The surface this binder covered was a patch of helices and loops on ACP phosphodiesterase from Xanthomonadaceae, where arginines lay among aromatic and aliphatic side chains.

Here is the target: MNYLAHLHLAAPDPEAMLGALLGDFVFGLAALADYSAVERREILVHRRIDRYTDDHPVVTGARALFAPGLRRYAGIALDVYYDHLLARSWERHSHEPLDHFTARFYQHLLAQRARLPGRLQDLAPRIAAHDWLGSYRQRGNVDLAVTRIATRLSRNGERLVACLDDLRRHEKAIDAGFEAFFPQLQAYTVQARASLVEAGAGS

And here is the starting design, an 84-residue minibinder: MLSKEELLEEFADYKGGDLESRSALDEVAYMISLNEEVREYFSSLFSEQGVSIDELFSIFFDDDDASDDELYERFLELIERAAR

Folding the sequences together gives this model.
Amino acid sequence: MNYLAHLHLAAPDPEAMLGALLGDFVFGLAALADYSAVERREILVHRRIDRYTDDHPVVTGARALFAPGLRRYAGIALDVYYDHLLARSWERHSHEPLDHFTARFYQHLLAQRARLPGRLQDLAPRIAAHDWLGSYRQRGNVDLAVTRIATRLSRNGERLVACLDDLRRHEKAIDAGFEAFFPQLQAYTVQARASLVEAGAGS
Amino acid sequence: MLSKEELLEEFADYKGGDLESRSALDEVAYMISLNEEVREYFSSLFSEQGVSIDELFSIFFDDDDASDDELYERFLELIERAAR
Repeated sequence: MNYLAHLHLAAPDPEAMLGALLGDFVFGLAALADYSAVERREILVHRRIDRYTDDHPVVTGARALFAPGLRRYAGIALDVYYDHLLARSWERHSHEPLDHFTARFYQHLLAQRARLPGRLQDLAPRIAAHDWLGSYRQRGNVDLAVTRIATRLSRNGERLVACLDDLRRHEKAIDAGFEAFFPQLQAYTVQARASLVEAGAGS
Repeated sequence: MLSKEELLEEFADYKGGDLESRSALDEVAYMISLNEEVREYFSSLFSEQGVSIDELFSIFFDDDDASDDELYERFLELIERAAR
């Protein structure tokens, strides 16, 4: 899953939501010690969410719709597209309007800026000023985001860009799959978080 | 110098899970490729063990036809060399 989905699954606690974002920026066991117990928990939940997503039959079925040779890159494109689907139908998943949800998170992100990991510390003002999370409501921003990710790949970025044609070709099937998948991910995330809280309480 | 187990734990800790899932290894390789901070961390880790991060990229990016089992076996061989 990408940024918006991780924030939604960690809401409403802003500290938990920041931990969910940190899962893409905090790496290595030693670095976890720099974060609060809530943030560390949500970094671990973030990783369990990504594993559950990647192994889920709906998601593996969606990757199989892509041409041979592109399927190993399809997961990156799908993660971006799933944030678009969440943003497009946001009112079905939250009572909080998307613009209020994102603004509330950006306020917390900027308040914590000084202690964020280096790349995220640099990105935080731009994430907020450009409304990166809300921008996924626009279908065209999926293509822009995937293209930007492709320029950052060490190798084979052109194959990730080629995924955009298959994504468009199969949107209807992928959309239907997300509708079935996302409630299962929500249920899994509640259970995964509870398991980590119990392990922490036992230490 | 890190042992084989300690090196495997660095990758597993990043994913927060079991690296025996072959789809998880592909995702770790892509995240290392995409994220400059993660790439620099693992590049430095491998360099301290006498191995280039480019060997990891060759395993995951240069053979699109390799099975997940083949990629996992090559990954374990790389980790074993790095642990020396």

Nothing was measured: every structure was a model, and every verdict on binding was a prediction drawn from the modeled interface. Each round placed substitutions on the parent, the best binder design so far.

Round one combined E27D, L34M and F61N. The starting design had no reliable docked position, so the old residues had no known partners. Predicted binding was weaker. The variant did not dock convincingly either, leaving no contacts to explain why.

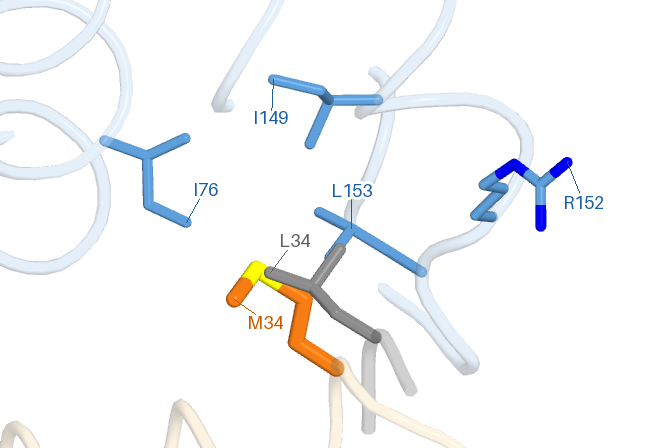
L34M is shown near target I76, I149, R152 and L153, with the old side chain gray, the new one orange and target residues blue. Here and below, any dashes link polar atoms that lie close in one sampled model; the text counts only contacts that most of the models share.

Round two paired G16E, in a loop, with L34V, in the second helix, again with no known contacts. The predicted effect was negative, and the binder's placement remained uncertain.

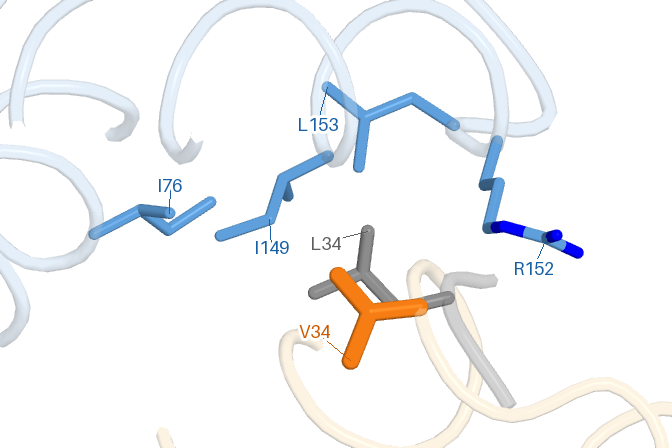
L34V is shown with target I76, I149, R152 and L153.

Round three tried D26E, lengthening an acid in the second helix whose partners were still unknown. This was expected to hurt. No trustworthy complex emerged to suggest a reason.

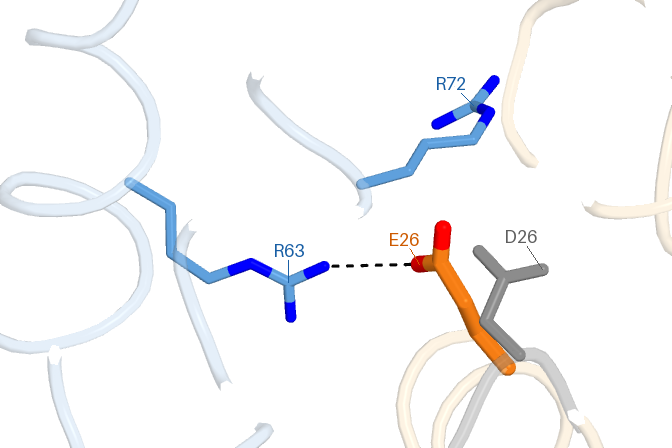
D26E is shown with target R63 and R72.

Round four brought K15A and S33N, in the first and second helices, neither with established contacts. Predicted binding was stronger, and this became the parent. The binder now docked, with A15 grazing target R47 and R51. Binder N33 lay against target L153 and hydrogen-bonded to the backbone of S154 and R155, including a backbone-to-backbone bond with S154. Gripping that loop may have helped, as may removing a lysine near arginines, but the substitutions were never separated.

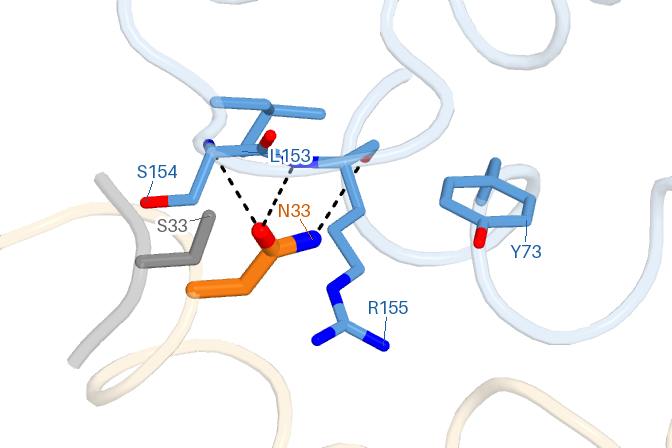
S33N is shown with target Y73, L153, S154 and R155.

Round five made F61W, where the fourth helix's phenylalanine only brushed target Y73 and N156. It was predicted to be tolerated, and the parent stayed. Tryptophan settled against target R72 and Y73, but that closer contact brought no evident gain.

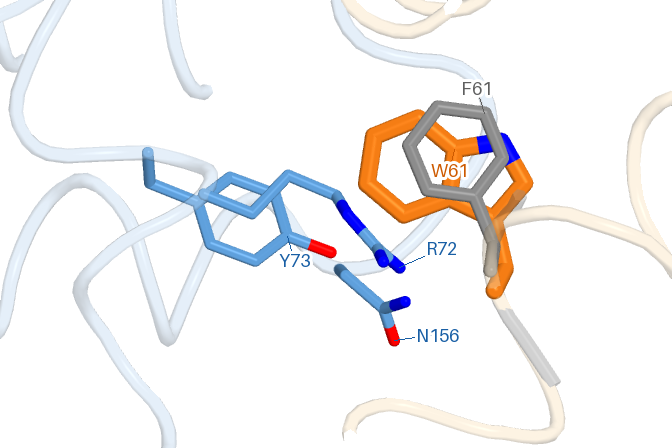
F61W is shown with target R72, Y73 and N156.

Round six combined Y14D and R22D. The tyrosine, in the first helix, rested on target F27 and R47, while the loop arginine had no lasting partner. Predicted binding was about the same, so neither was kept. Binder D14 formed a salt bridge with target R47 and a hydrogen bond to the G28 backbone, and D22 skimmed target D55. Polar contacts may have compensated for the lost ring.

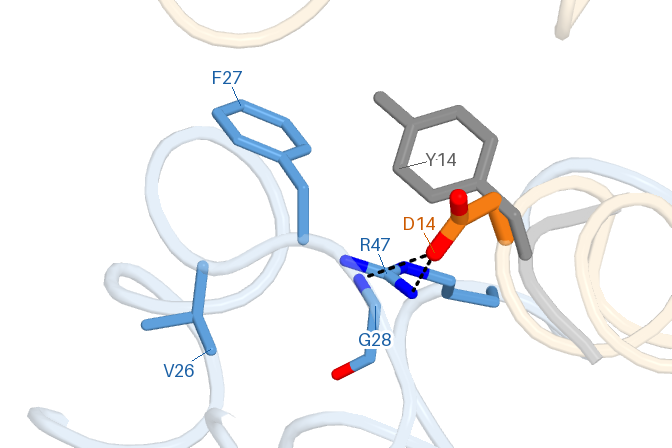
Y14D is shown with target V26, F27, G28 and R47.

Round seven tested L34R, replacing a leucine that lay against target R152 and L153. The substitution was predicted to be damaging. Arginine touched target I149 and L153, and elsewhere binder D26 lost its salt bridge to target R72. A positive charge probably suited this greasy, arginine-flanked spot poorly.

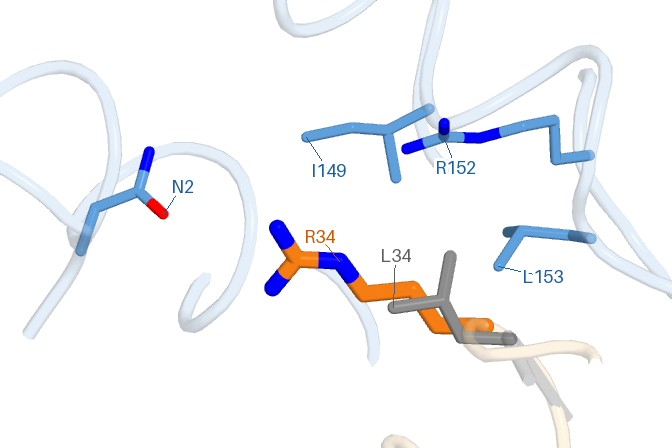
L34R is shown with target N2, I149, R152 and L153.

Round eight joined E10D, E27F and L71F. Binder E10 touched target L29, E27 sat near the like charges of target D50 and D54, and L71 had no regular contact. This variant was expected to be a weaker binder. It no longer docked reliably, and the blame could not be assigned to any one substitution.

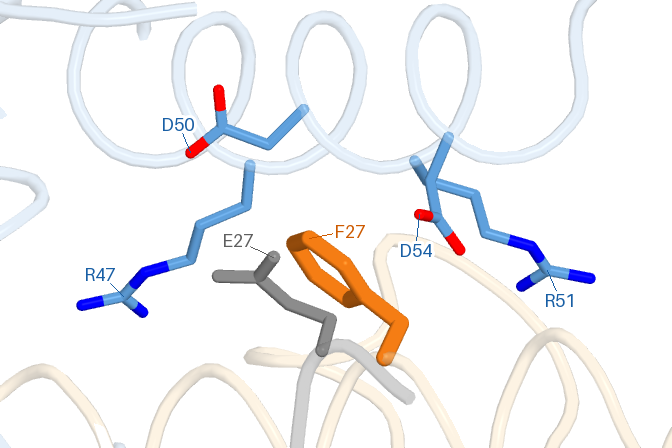
E27F is shown with target R47, D50, R51 and D54.

Round nine returned to the tyrosine resting on target F27 and R47, with Y14Q. The predicted effect was neutral, and the parent stood. Glutamine only grazed those residues, while binder D18 gained a salt bridge to target R51, perhaps offsetting the loss.

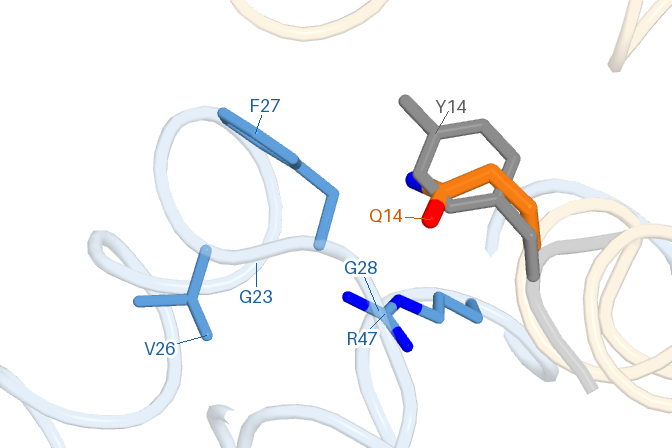
Y14Q is shown with target G23, V26, F27, G28 and R47.

Round ten made F57L in the fourth helix, where phenylalanine leaned on target R155. This was predicted to be advantageous and was carried forward. Leucine leaned on the same arginine, so the contacts did not explain the gain, though the smaller side chain may have fitted more easily.

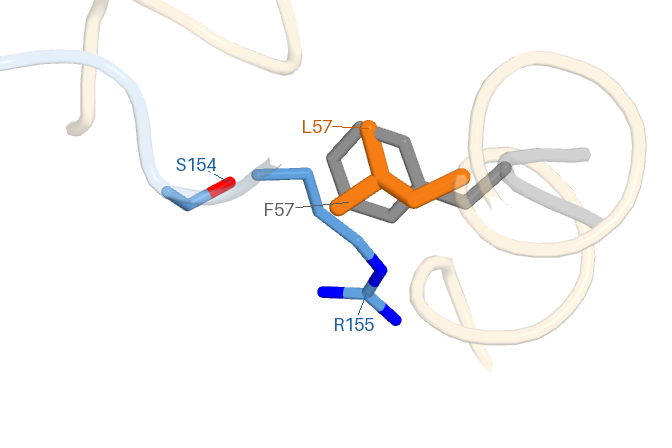
F57L is shown with target S154 and R155.

Round eleven introduced N35E, in the loop after the second helix, where asparagine hardly reached target D24. Predicted binding was much stronger, giving a new parent. The glutamate lay against target F27 and formed salt bridges with R119 and R152. Elsewhere, binder E27 paired with target R51 and binder Y14 met target G28, while binder E9 and E10 left target L29. An acid reaching both arginines probably anchored the loop and helped reseat the binder.

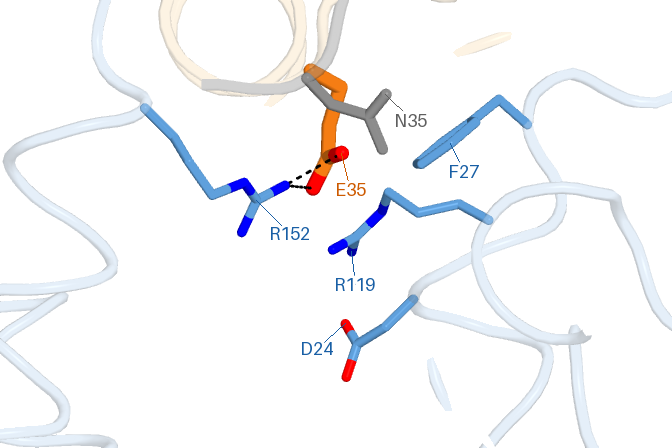
N35E is shown with target D24, F27, R119 and R152.

Round twelve tried S44R, at a third-helix serine with no sustained target contact. It was expected to hurt. Arginine found no partner either, so contacts gave no explanation, although extra positive charge might have been unwelcome opposite a basic surface.

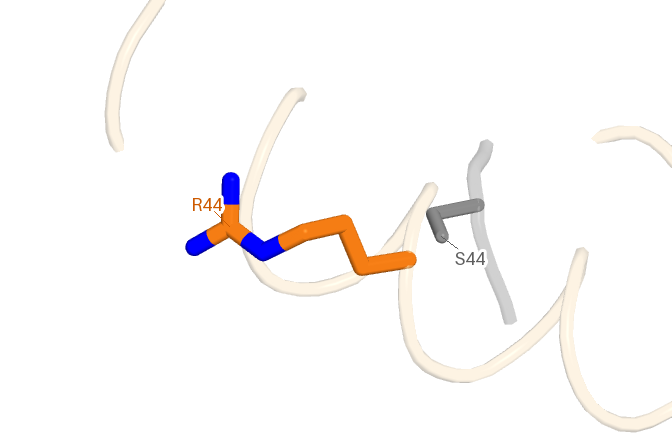
S44R is shown, with no target residue close enough to draw.

Round thirteen made Y14V, with the tyrosine now resting on target F27 and G28. Predicted binding was weaker. Valine merely brushed target G28 and R47, and binder E27 lost its packing against target R51. Since aspartate and glutamine had been tolerated on an earlier parent, the ring alone was an unlikely explanation. Valine perhaps offered neither tyrosine's reach nor a polar alternative.

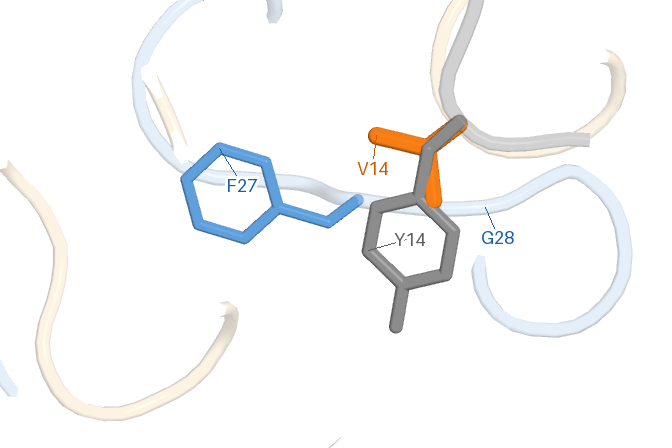
Y14V is shown with target F27 and G28.

Round fourteen tested D65E, at a loop aspartate with no persistent partner. Predicted binding was essentially unchanged, and the parent remained. Glutamate kept the charge and likewise stayed clear of the target.

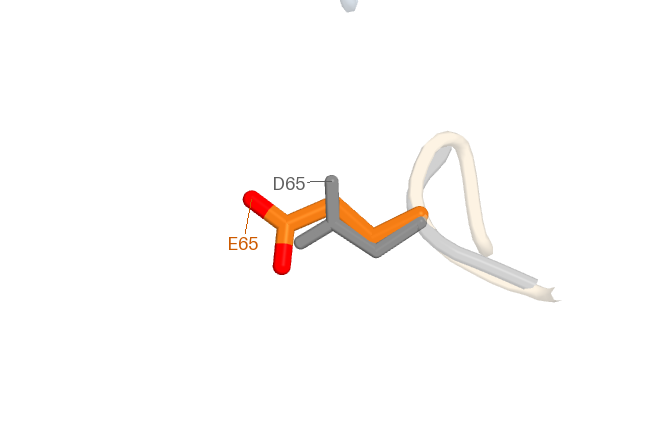
D65E is shown, with no target residue near enough to draw.

Round fifteen combined L19V, S23R and D65E. Only the serine, in the second helix, had a steady contact, a hydrogen bond to target D55. The predicted effect was strongly negative. Binder R23 sat near target R63, binder R22 came near target R72, and binder S21 lost its own bond to target D55. Charge repulsion was a plausible cause, and D65E alone had been neutral, but L19V could not be excluded.

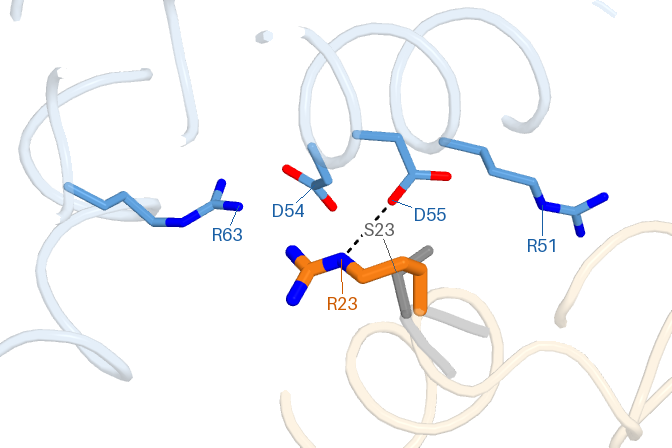
S23R is shown with target R51, D54, D55 and R63.

Round sixteen placed L34P at the leucine lying against target R152 and L153. This was predicted to be severely damaging. Proline kept only L153, and contacts shifted as far away as binder Y14. Lacking a backbone amide hydrogen, it probably distorted the second helix just ahead of binder E35.

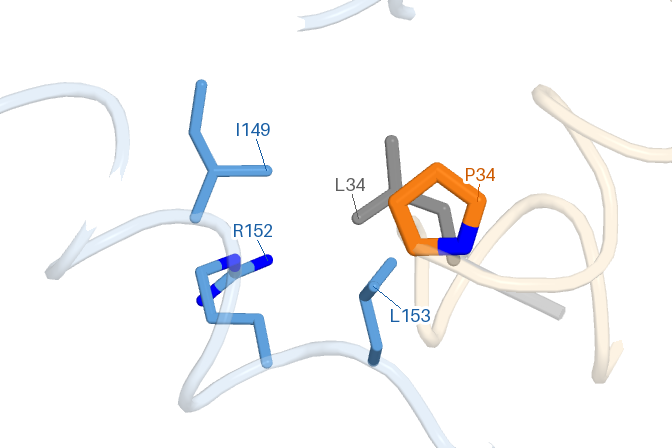
L34P is shown with target I149, R152 and L153.

Round seventeen made D26S, at the aspartate that formed a salt bridge with target R72. The variant was expected to be a far weaker binder. Serine held no steady contact, and binder Y14 and E27 lost packing against target G28 and R51. The charge pair probably helped position the helix. Glutamate had also fared worse, albeit in an undocked design, so length may have mattered along with charge.

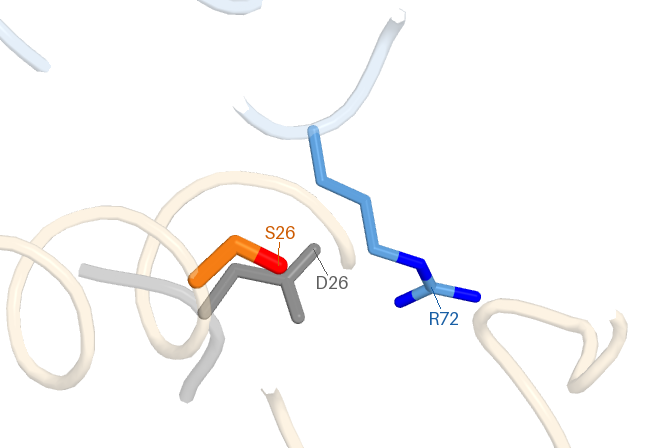
D26S is shown with target R72.

Round eighteen combined R22K, Y30W and D65E. The tyrosine, in the second helix, touched target I76, while the two loop residues had no lasting partners. Predicted binding was stronger, and all three were kept. Binder W30 spread across target R72, Y73, I76 and L153, E65 grazed target P68, and K22 stayed free. Binder D13 gained a backbone hydrogen bond with target L29, while binder S21 and S23 let go of target D55. The larger ring plausibly filled a hydrophobic hollow, but it was never tested alone.

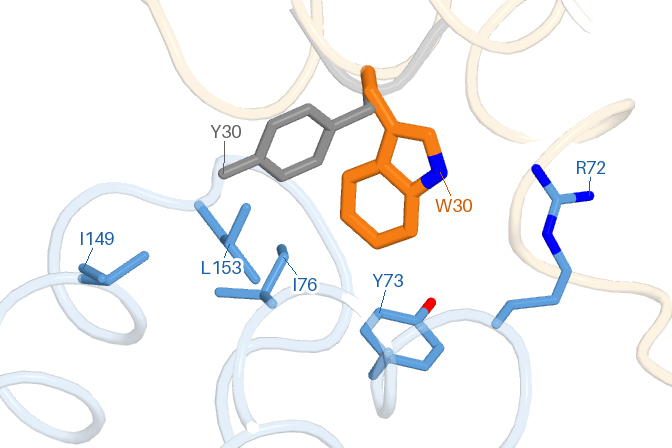
Y30W is shown with target R72, Y73, I76, I149 and L153.

That was the best design overall, carrying K15A, R22K, Y30W, S33N, N35E, F57L and D65E. It had a confidently modeled interface and was predicted to bind far more strongly than the start.

Its sequence was: MLSKEELLEEFADYAGGDLESKSALDEVAWMINLEEEVREYFSSLFSEQGVSIDELLSIFFDDDEASDDELYERFLELIERAAR

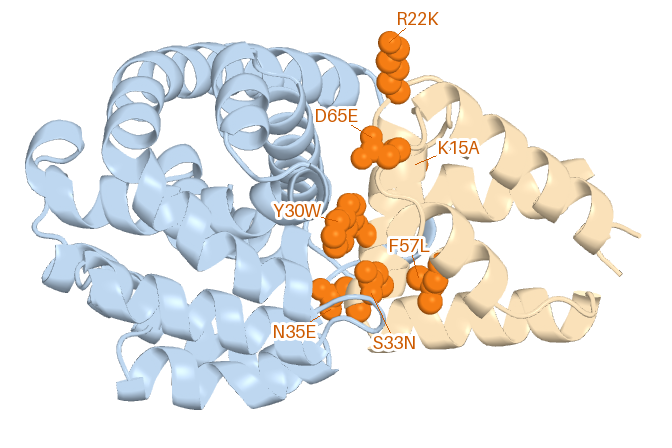
The whole final complex is shown, with the target pale blue, the binder pale orange and side chains that differ from the start as orange spheres.

So what did this target want? The predictions favored acids facing its arginines. The clearest cases were binder E35 with target R119 and R152, and binder D26 with target R72. In the final model, binder E27 also paired with target R51, binder D54 and D62 with target R155, and binder D64 with target R159, though none of these was tested alone.

The predictions also favored hydrophobic side chains: leucine at binder 34 against target R152 and L153, and leucine over phenylalanine at binder 57 against target R155. Binder Y14, M31 and V38 covered target F27. Tryptophan at binder 30 and asparagine at binder 33, beside the target's 153 to 155 loop, belonged to the favored design, but each arrived with other substitutions.

The things to avoid, by these predictions, were added arginines on the binder, proline at 34, valine at 14 and the loss of aspartate at 26.